A helical minibinder against a galactitol phosphotransferase IIB component

The starting design is an 86-residue minibinder that lays its first and third helices against the galactitol-specific phosphotransferase enzyme IIB component of Clostridium sp. D5.

Target sequence: MKEMQIMKKIVVACGSGIATSTTVASAIRELCAEERIPVKIESIDLKNLENEIQGADIYVGIINAAEIDKTGVKYGVETINGIPFLTGVGIEEEFEKLKKILLK

Starting design: SNKAKEIEKILDFIKDKIEDVEEAEEDGDVEELLKQLKDLIDFLEDIIKYLDKRPDNKVFRRMDKQLKKFLKNVKKEYKDLKKENN

Here is the predicted structure of the unmutated complex.
Amino acid sequence: MKEMQIMKKIVVACGSGIATSTTVASAIRELCAEERIPVKIESIDLKNLENEIQGADIYVGIINAAEIDKTGVKYGVETINGIPFLTGVGIEEEFEKLKKILLK
Amino acid sequence: SNKAKEIEKILDFIKDKIEDVEEAEEDGDVEELLKQLKDLIDFLEDIIKYLDKRPDNKVFRRMDKQLKKFLKNVKKEYKDLKKENN
Repeated sequence: MKEMQIMKKIVVACGSGIATSTTVASAIRELCAEERIPVKIESIDLKNLENEIQGADIYVGIINAAEIDKTGVKYGVETINGIPFLTGVGIEEEFEKLKKILLK
Repeated sequence: SNKAKEIEKILDFIKDKIEDVEEAEEDGDVEELLKQLKDLIDFLEDIIKYLDKRPDNKVFRRMDKQLKKFLKNVKKEYKDLKKENN
């Protein structure tokens, strides 16, 4: 894809922790801004997942790998592991995966 | 590899603490949630202190940076929740 037609939407969800999802969303937003990749990022409560995941291109889950995969299959969205963005460990590898999805 | 094992252990502890917070939130138990947030704060402070003493390691510096941001956000959540329930 050579043209940016629609800004991609990322949904970041954690079961309870506004601190966790906010930290992850903030890190992704900073990394995307550094590389001038336009994104729409929303930190959401899991109980709003069904509503908020509509139209999303990417789901970022934080703790449960099985839950992340299940959500990806259920809603037909690409998935990203949020832990590297929270902790700084493996952030480069996970961001490269995210970039590939964003620039398709 | 000694450092890689330390990092994995720290990550496992962080994940465990976050799971404890999520369980308290799902249960709707505000007293338990405040307790788990306080435990997470104390744990993050200990980790950050450990990382601050070892500035030579690149991975530790990256962890330190991100965990400080996380800690700031957890402290805000704890304070806001405590105000609402006091």

On binder helix 1, Ile7 and Leu11 cover target Val89, Ile18 and Glu19 meet target Ile63, and Glu22 rests against target Gly15. On helix 3, Met63 also touches target Val89, Gln66 hydrogen-bonds to the backbone of target Phe85, and Lys69 pairs with target Glu30. Binder Phe70, Asn73 and Glu77 lie along the target helix carrying Ala19 and Thr23. All structures and binding effects here are calculated, and only experiments could confirm them.

Each mutant is built on, and compared with, the working design, the best one so far.

1. What does p.Ile18Met+p.Glu19Ile+p.Glu25His+p.Met63Tyr do to the starting design? Prediction: binding is greatly reduced. Binder Met18 adds target Leu86, Ile19 stays on target Ile63, His25 hydrogen-bonds to the backbone of target Ser16, and Tyr63 adds target Gly88. These gains do not explain the loss, and the mutations are dropped.

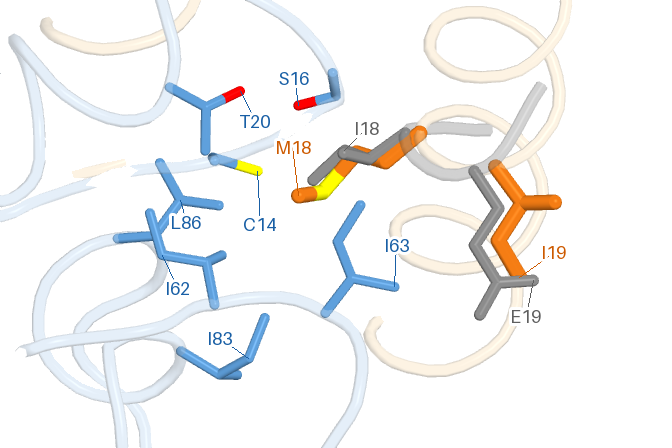
The p.Ile18Met and p.Glu19Ile sites near target Ile63 and Leu86, with old side chains gray, new ones orange and target residues blue. These views use one predicted model apiece and draw its polar contacts as dashes; the text goes by what most predictions agree on, which may be fewer bonds.

2. What about p.Glu19Met alone? Prediction: binding is essentially unchanged. Methionine touches target Ile63 as glutamate does, so trading a charge for a nonpolar side chain seems to matter little here. Glu19 stays.

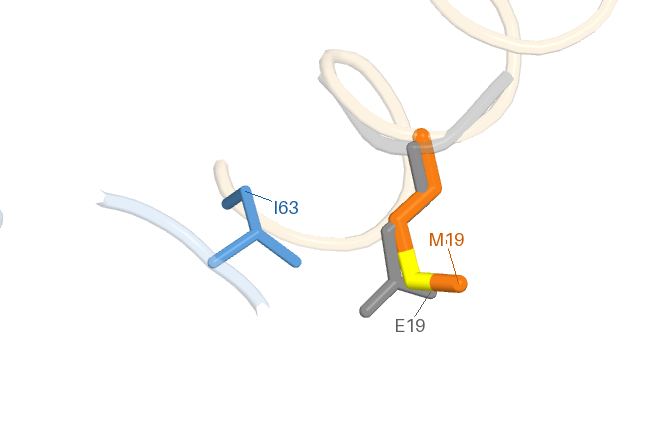
The p.Glu19Met site beside target Ile63.

3. How does p.Leu67Phe fare on helix 3? Prediction: it scores level with the working design. The ring keeps leucine's contact with target Thr87, while binder Gln66 shifts from target Gly88 to Leu86. The extra bulk apparently fits without helping, and Leu67 stays.

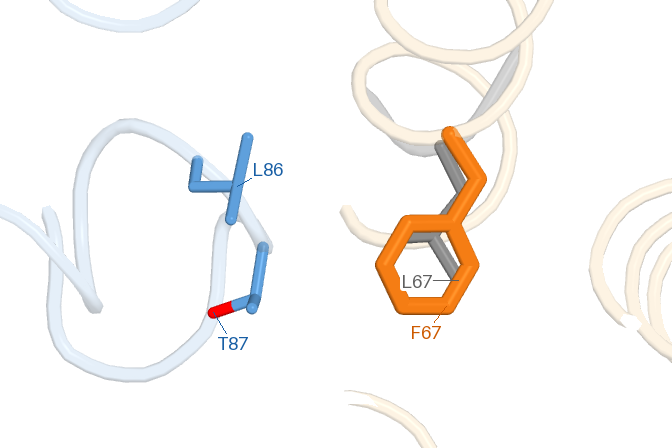
The p.Leu67Phe site with target Leu86 and Thr87.

4. What follows from p.Leu11Val+p.Ile18Arg+p.Glu25Asp+p.Arg62Asn? Prediction: the mutant is a far poorer binder and is discarded. It cannot be placed reliably on the target, so its contacts are unknown. Shortening binder Leu11, which covers target Thr87 and Val89, or putting a charge against target Ile63 could each plausibly hurt.

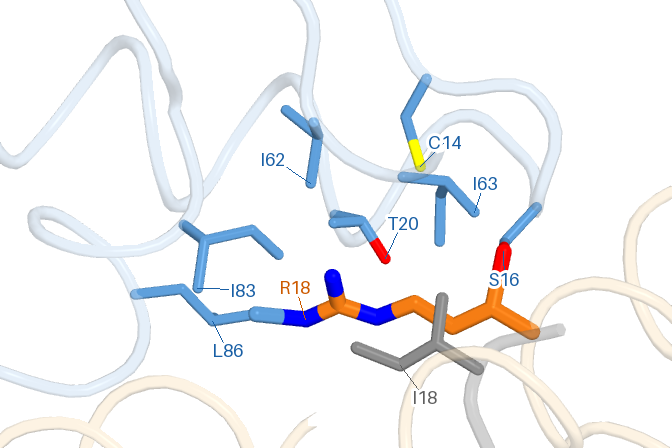
The p.Ile18Arg site near target Thr20, Ile63 and Leu86.

5. And p.Ile7Glu+p.Val59Met+p.Met63Leu+p.Gln66Thr? Prediction: the effect is strongly negative, again with no dependable binding arrangement. Binder Ile7, Met63 and, more lightly, Val59 all meet target Val89, where a charge seems ill suited. Threonine may also be too short to replace Gln66's bond to target Phe85. The starting design stands.

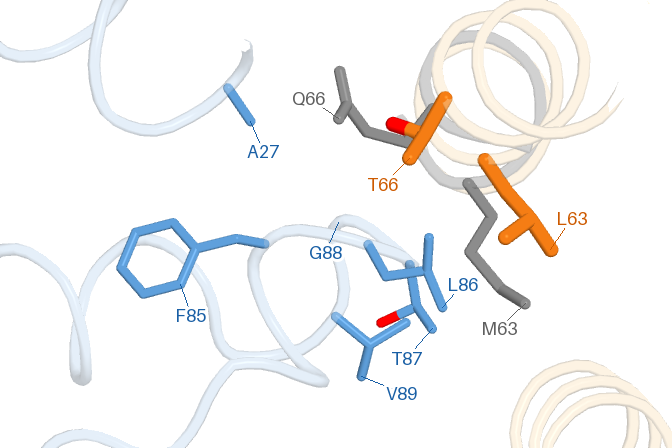
The p.Gln66Thr and p.Met63Leu sites along target Phe85 to Val89.

6. Where does p.Glu19Tyr+p.Val21Ser+p.Glu25Ser+p.Leu67Gly land? Prediction: binding is about the same, and nothing is carried forward. Binder Tyr19 keeps target Ile63, Ser21 still grazes target Ser16, and Ser25 settles against that serine. Gly67 loses target Thr87, a contact that may be dispensable or offset by new ones: binder Glu22 bonds to the target Gly15 backbone, and Lys58 pairs with target Glu92.

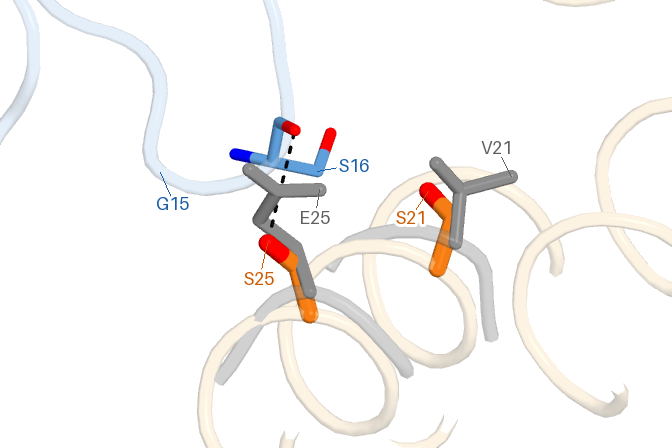
The p.Glu25Ser and p.Val21Ser sites beside target Gly15 and Ser16.

7. What is the effect of p.Lys15Asn+p.Glu25Gln+p.Lys69Tyr+p.Glu77Trp? Prediction: the mutant scores far below the working design and is dropped. Binder Asn15 only brushes target Ile83, Tyr69 forfeits the salt bridge to target Glu30, and Trp77 trades a hydrogen bond with target Ala19 for contact with target Ser16 to Ile18. These losses may outweigh Gln25's new bond to the target Gly17 backbone.

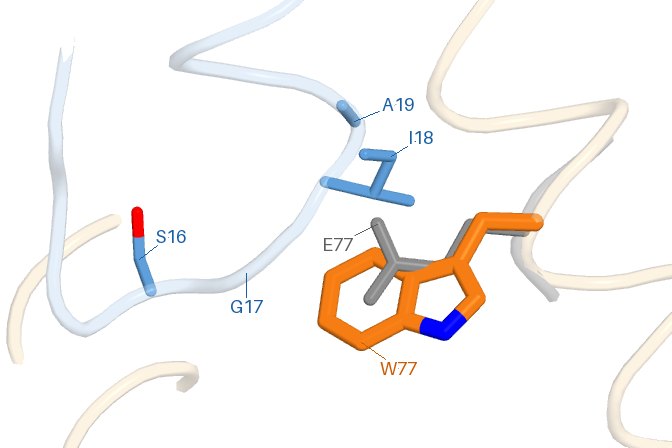
The p.Glu77Trp site with target Ser16 to Ala19.

8. How does p.Glu22Val+p.Leu67Ser+p.Asn73Ser+p.Glu77Val compare? Prediction: binding is sharply reduced, so the set is rejected. Binder Val22 and Ser73 preserve their predecessors' contacts, but Ser67 leaves target Thr87, and Val77's side chain cannot hydrogen-bond to target Ala19. Binder Ile18 and Glu19 also lose target Ile63, hinting that helix 1 shifts.

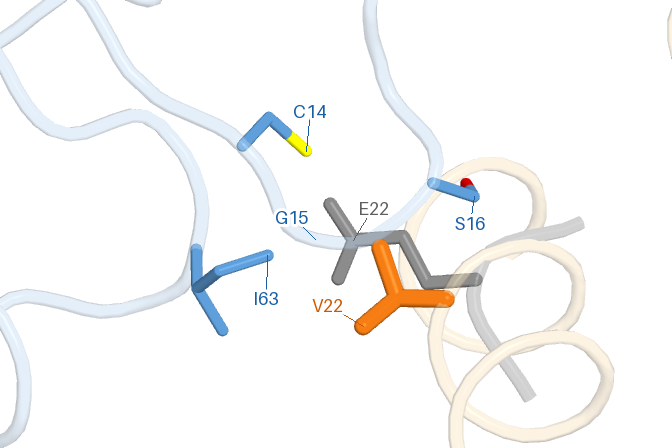
The p.Glu22Val site near target Gly15, Ser16 and Ile63.

9. What does p.Glu25Arg do? Prediction: binding is improved, and this becomes the working design. Where glutamate only skims target Gly15, arginine lies along target Ser16 and Gly17 and hydrogen-bonds to the Ser16 backbone. A long, positively charged hydrogen-bond donor probably suits this loop. Binder His25 makes similar contacts in mutant 1, though, so they are no guarantee when other positions change.

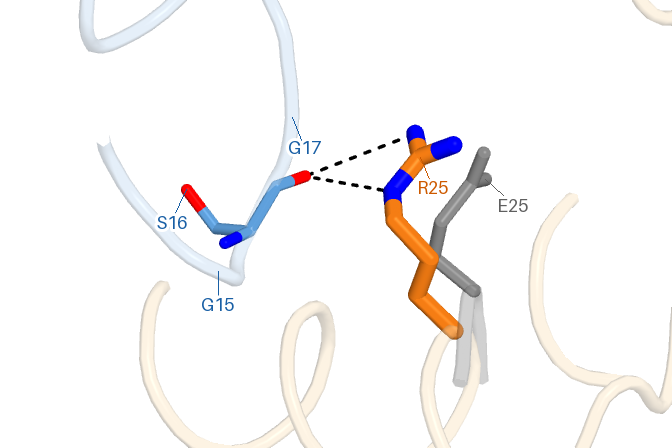
The p.Glu25Arg site beside target Gly15, Ser16 and Gly17.

10. What comes of p.Lys9Arg+p.Ile47Val+p.Gln66Tyr+p.Glu77Gln? Prediction: the effect is neutral, and none is kept. Binder positions 9 and 47 lie off the interface. Tyr66 spreads to target Ala27, Leu86 and Ile91 but loses the hydrogen bond to target Phe85. Gln77 adds a bond to the target Ser16 backbone, while Arg25 moves its own to target Gly15 and pairs with target Asp45. Broader contact need not bring a predicted gain.

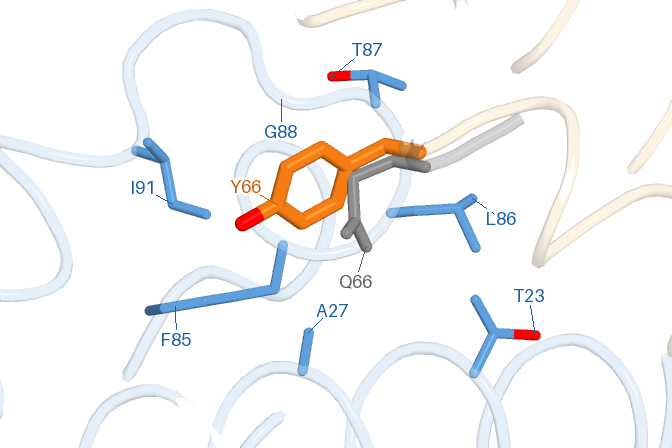
The p.Gln66Tyr site among target Ala27, Phe85, Leu86 and Ile91.

11. What happens with p.Glu22Ala+p.Val59Ile+p.Met63Lys+p.Lys69Arg? Prediction: this is a much poorer binder, and it is set aside. Binder Ala22 still meets target Gly15 and Ser16, Ile59 drifts from target Val89, and Arg69 retains the bridge to target Glu30. Lys63 brings a charge against nonpolar target Val89, and binder Arg62 loses its bridge to target Glu92. Either could contribute.

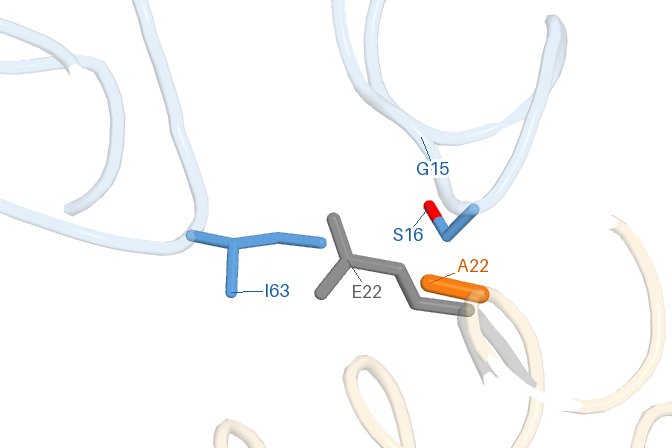
The p.Glu22Ala site near target Gly15, Ser16 and Ile63.

12. What does p.Glu77Gln do on its own? Prediction: binding is practically unchanged, so Glu77 remains. The amide keeps the bond to target Ala19 and adds the target Ser16 backbone. Binder Arg25 again gives up its Ser16 bond for target Gly15 and Asp45. The rearranged network appears to be an even trade.

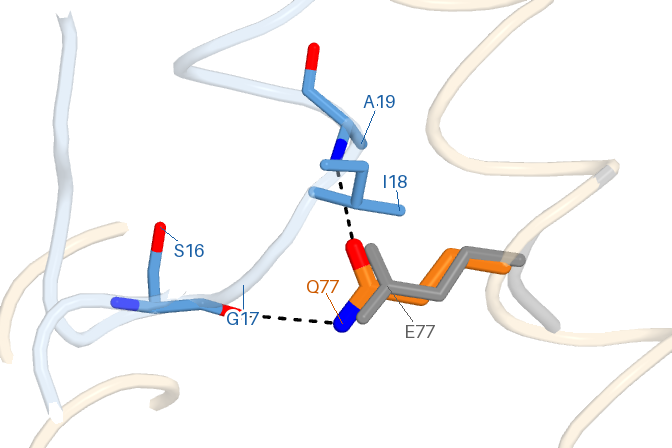
The p.Glu77Gln site with target Ser16 to Ala19.

13. How about p.Leu11Ala+p.Ile14Phe+p.Arg25Lys+p.Glu77Met? Prediction: it scores well below the working design and is discarded. Binder Ala11 no longer reaches target Thr87 or Val89, although Phe14 settles on Thr87. Lys25 pairs with target Asp45, but both it and Met77 lose their hydrogen bonds to the target backbone. Lost nonpolar cover and lost bonds may share the blame.

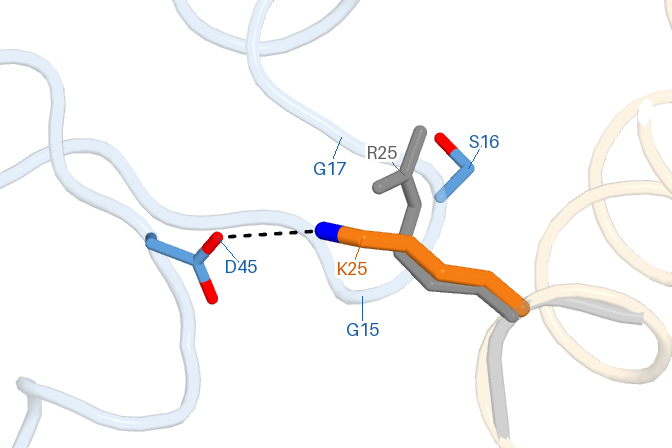
The p.Arg25Lys site with target Gly15 to Gly17 and Asp45.

14. Where does p.Arg62Met+p.Gln66Gly+p.Asn73Ser+p.Glu77Val leave helix 3? Prediction: the effect is heavily negative, and the set is dropped. Binder Ser73 still bonds to target Thr23, but Met62 loses the salt bridge to target Glu92, and Gly66 and Val77 lose the bonds to target Phe85 and Ala19. Removing these polar links together probably loosens the helix's hold.

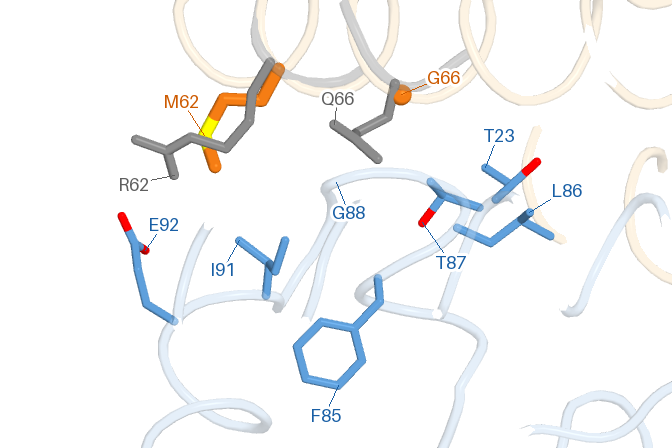
The p.Gln66Gly and p.Arg62Met sites near target Phe85, Gly88 and Glu92.

15. What results from p.Glu22Val+p.Glu32Leu+p.Phe70Trp+p.Glu77Gln? Prediction: the mutant is a better binder, and all four mutations enter the working design. Binder Trp70 keeps phenylalanine's contacts with target Thr23 and Leu86, gives up target Ala19, and hydrogen-bonds to target Thr20, as a phenyl ring cannot. Val22 still meets target Gly15 and Ser16, Leu32 lies off the interface, and Gln77 repeats the network that is neutral in mutant 12. Tryptophan is an appealing explanation, but its share is not isolated.

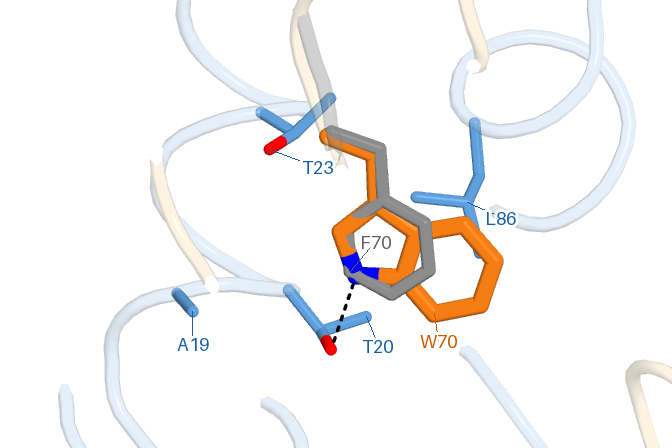
The p.Phe70Trp site among target Ala19, Thr20, Thr23 and Leu86.

16. What does p.Ile7Val+p.Ile14Leu+p.Val22Thr+p.Gln66His change? Prediction: it scores on a par with the working design, which stays. Binder Val7 keeps target Val89, Leu14 eases away from target Thr87, and Thr22 adds a bond to the target Ser16 backbone. His66 reproduces glutamine's bond to target Phe85. These swaps largely preserve the chemistry, which may explain the tolerance.

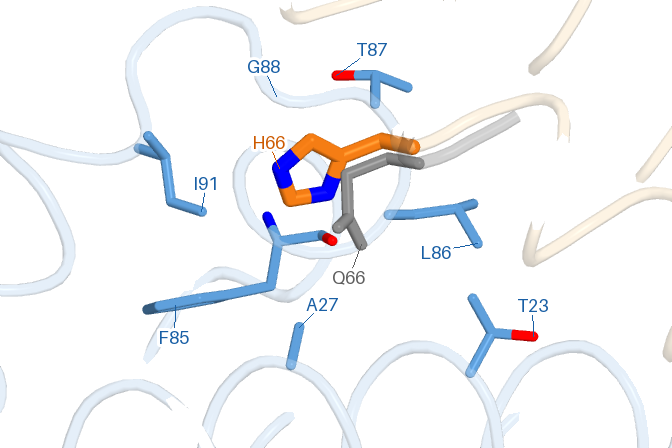
The p.Gln66His site with target Phe85, Thr87 and Gly88.

17. What of p.Met63Phe? Prediction: binding is reduced, so Met63 stays. The ring keeps target Val89 and adds Thr87, but binder Gln66 loses target Gly88. A rigid ring may fit this loop less well than flexible methionine, though the contacts alone do not settle it.

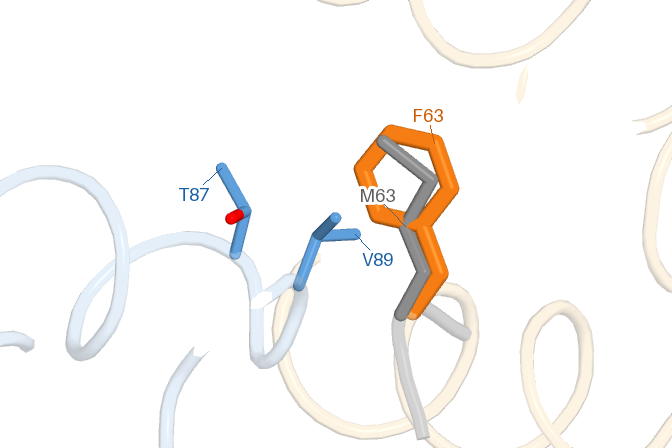
The p.Met63Phe site beside target Thr87 and Val89.

18. How does p.Trp70Gln perform? Prediction: the mutant is a poorer binder, and Trp70 is retained. Glutamine hydrogen-bonds to target Thr20 and Thr23 and still touches Leu86, but no longer lies against Thr23 as the ring does. Binder Gln66 also shifts from target Gly88 to Leu86. Hydrogen bonding apparently cannot replace a broad aromatic surface here.

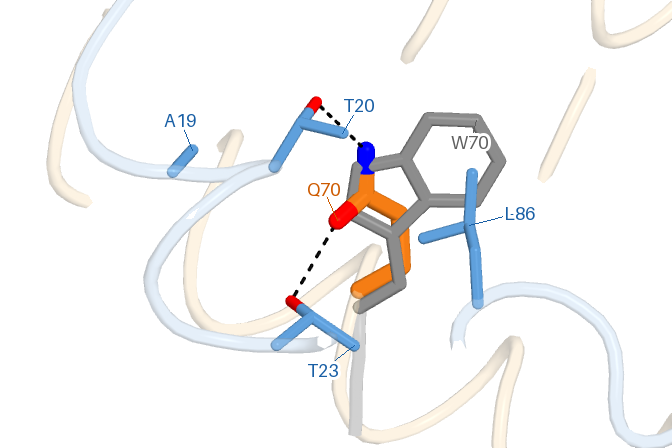
The p.Trp70Gln site among target Ala19, Thr20, Thr23 and Leu86.

The best design overall is mutant 15, which differs from the start by p.Glu22Val+p.Glu25Arg+p.Glu32Leu+p.Phe70Trp+p.Glu77Gln. It is a far better predicted binder than the starting design, and its interface is modelled with confidence.

Final design: SNKAKEIEKILDFIKDKIEDVVEAREDGDVELLLKQLKDLIDFLEDIIKYLDKRPDNKVFRRMDKQLKKWLKNVKKQYKDLKKENN

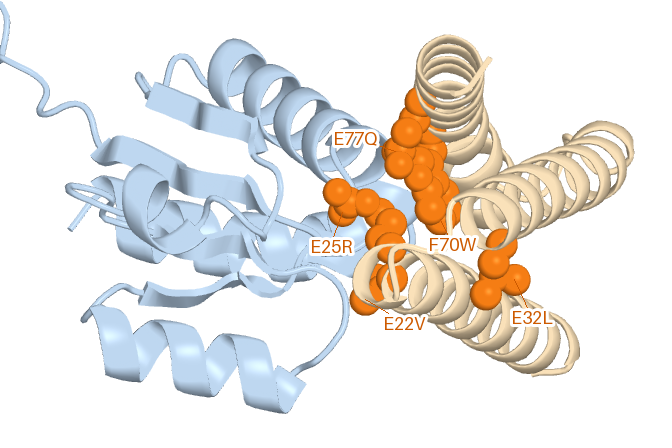
The whole final complex, with the target pale blue, the binder pale orange and side chains that differ from the start as orange spheres.

What does this target want from a binder? The predictions favor arginine at binder position 25, against the target's Gly15 to Gly17 loop, and a large aromatic at 70, over target Thr23 and Leu86. Tryptophan there also bonds to target Thr20. They favor keeping nonpolar cover on target Thr87, Val89 and Ile63 from binder Ile7, Leu11, Ile18 and Met63.

Around these, the best predicted design keeps polar partners: binder Arg62 and Lys69 for target Glu92 and Glu30, Gln66 for the target Phe85 backbone, Asn73 for target Thr23, and Gln77 for the target Ala19 backbone, where glutamate does about as well. Binder positions 19 and 67 appear permissive.

The predictions argue against phenylalanine at binder position 63 and glutamine at 70. On the weaker evidence of combined mutations, they also disfavor shrinking binder Leu11, placing charges against target Val89, introducing arginine at binder position 18, and stripping several polar links at once.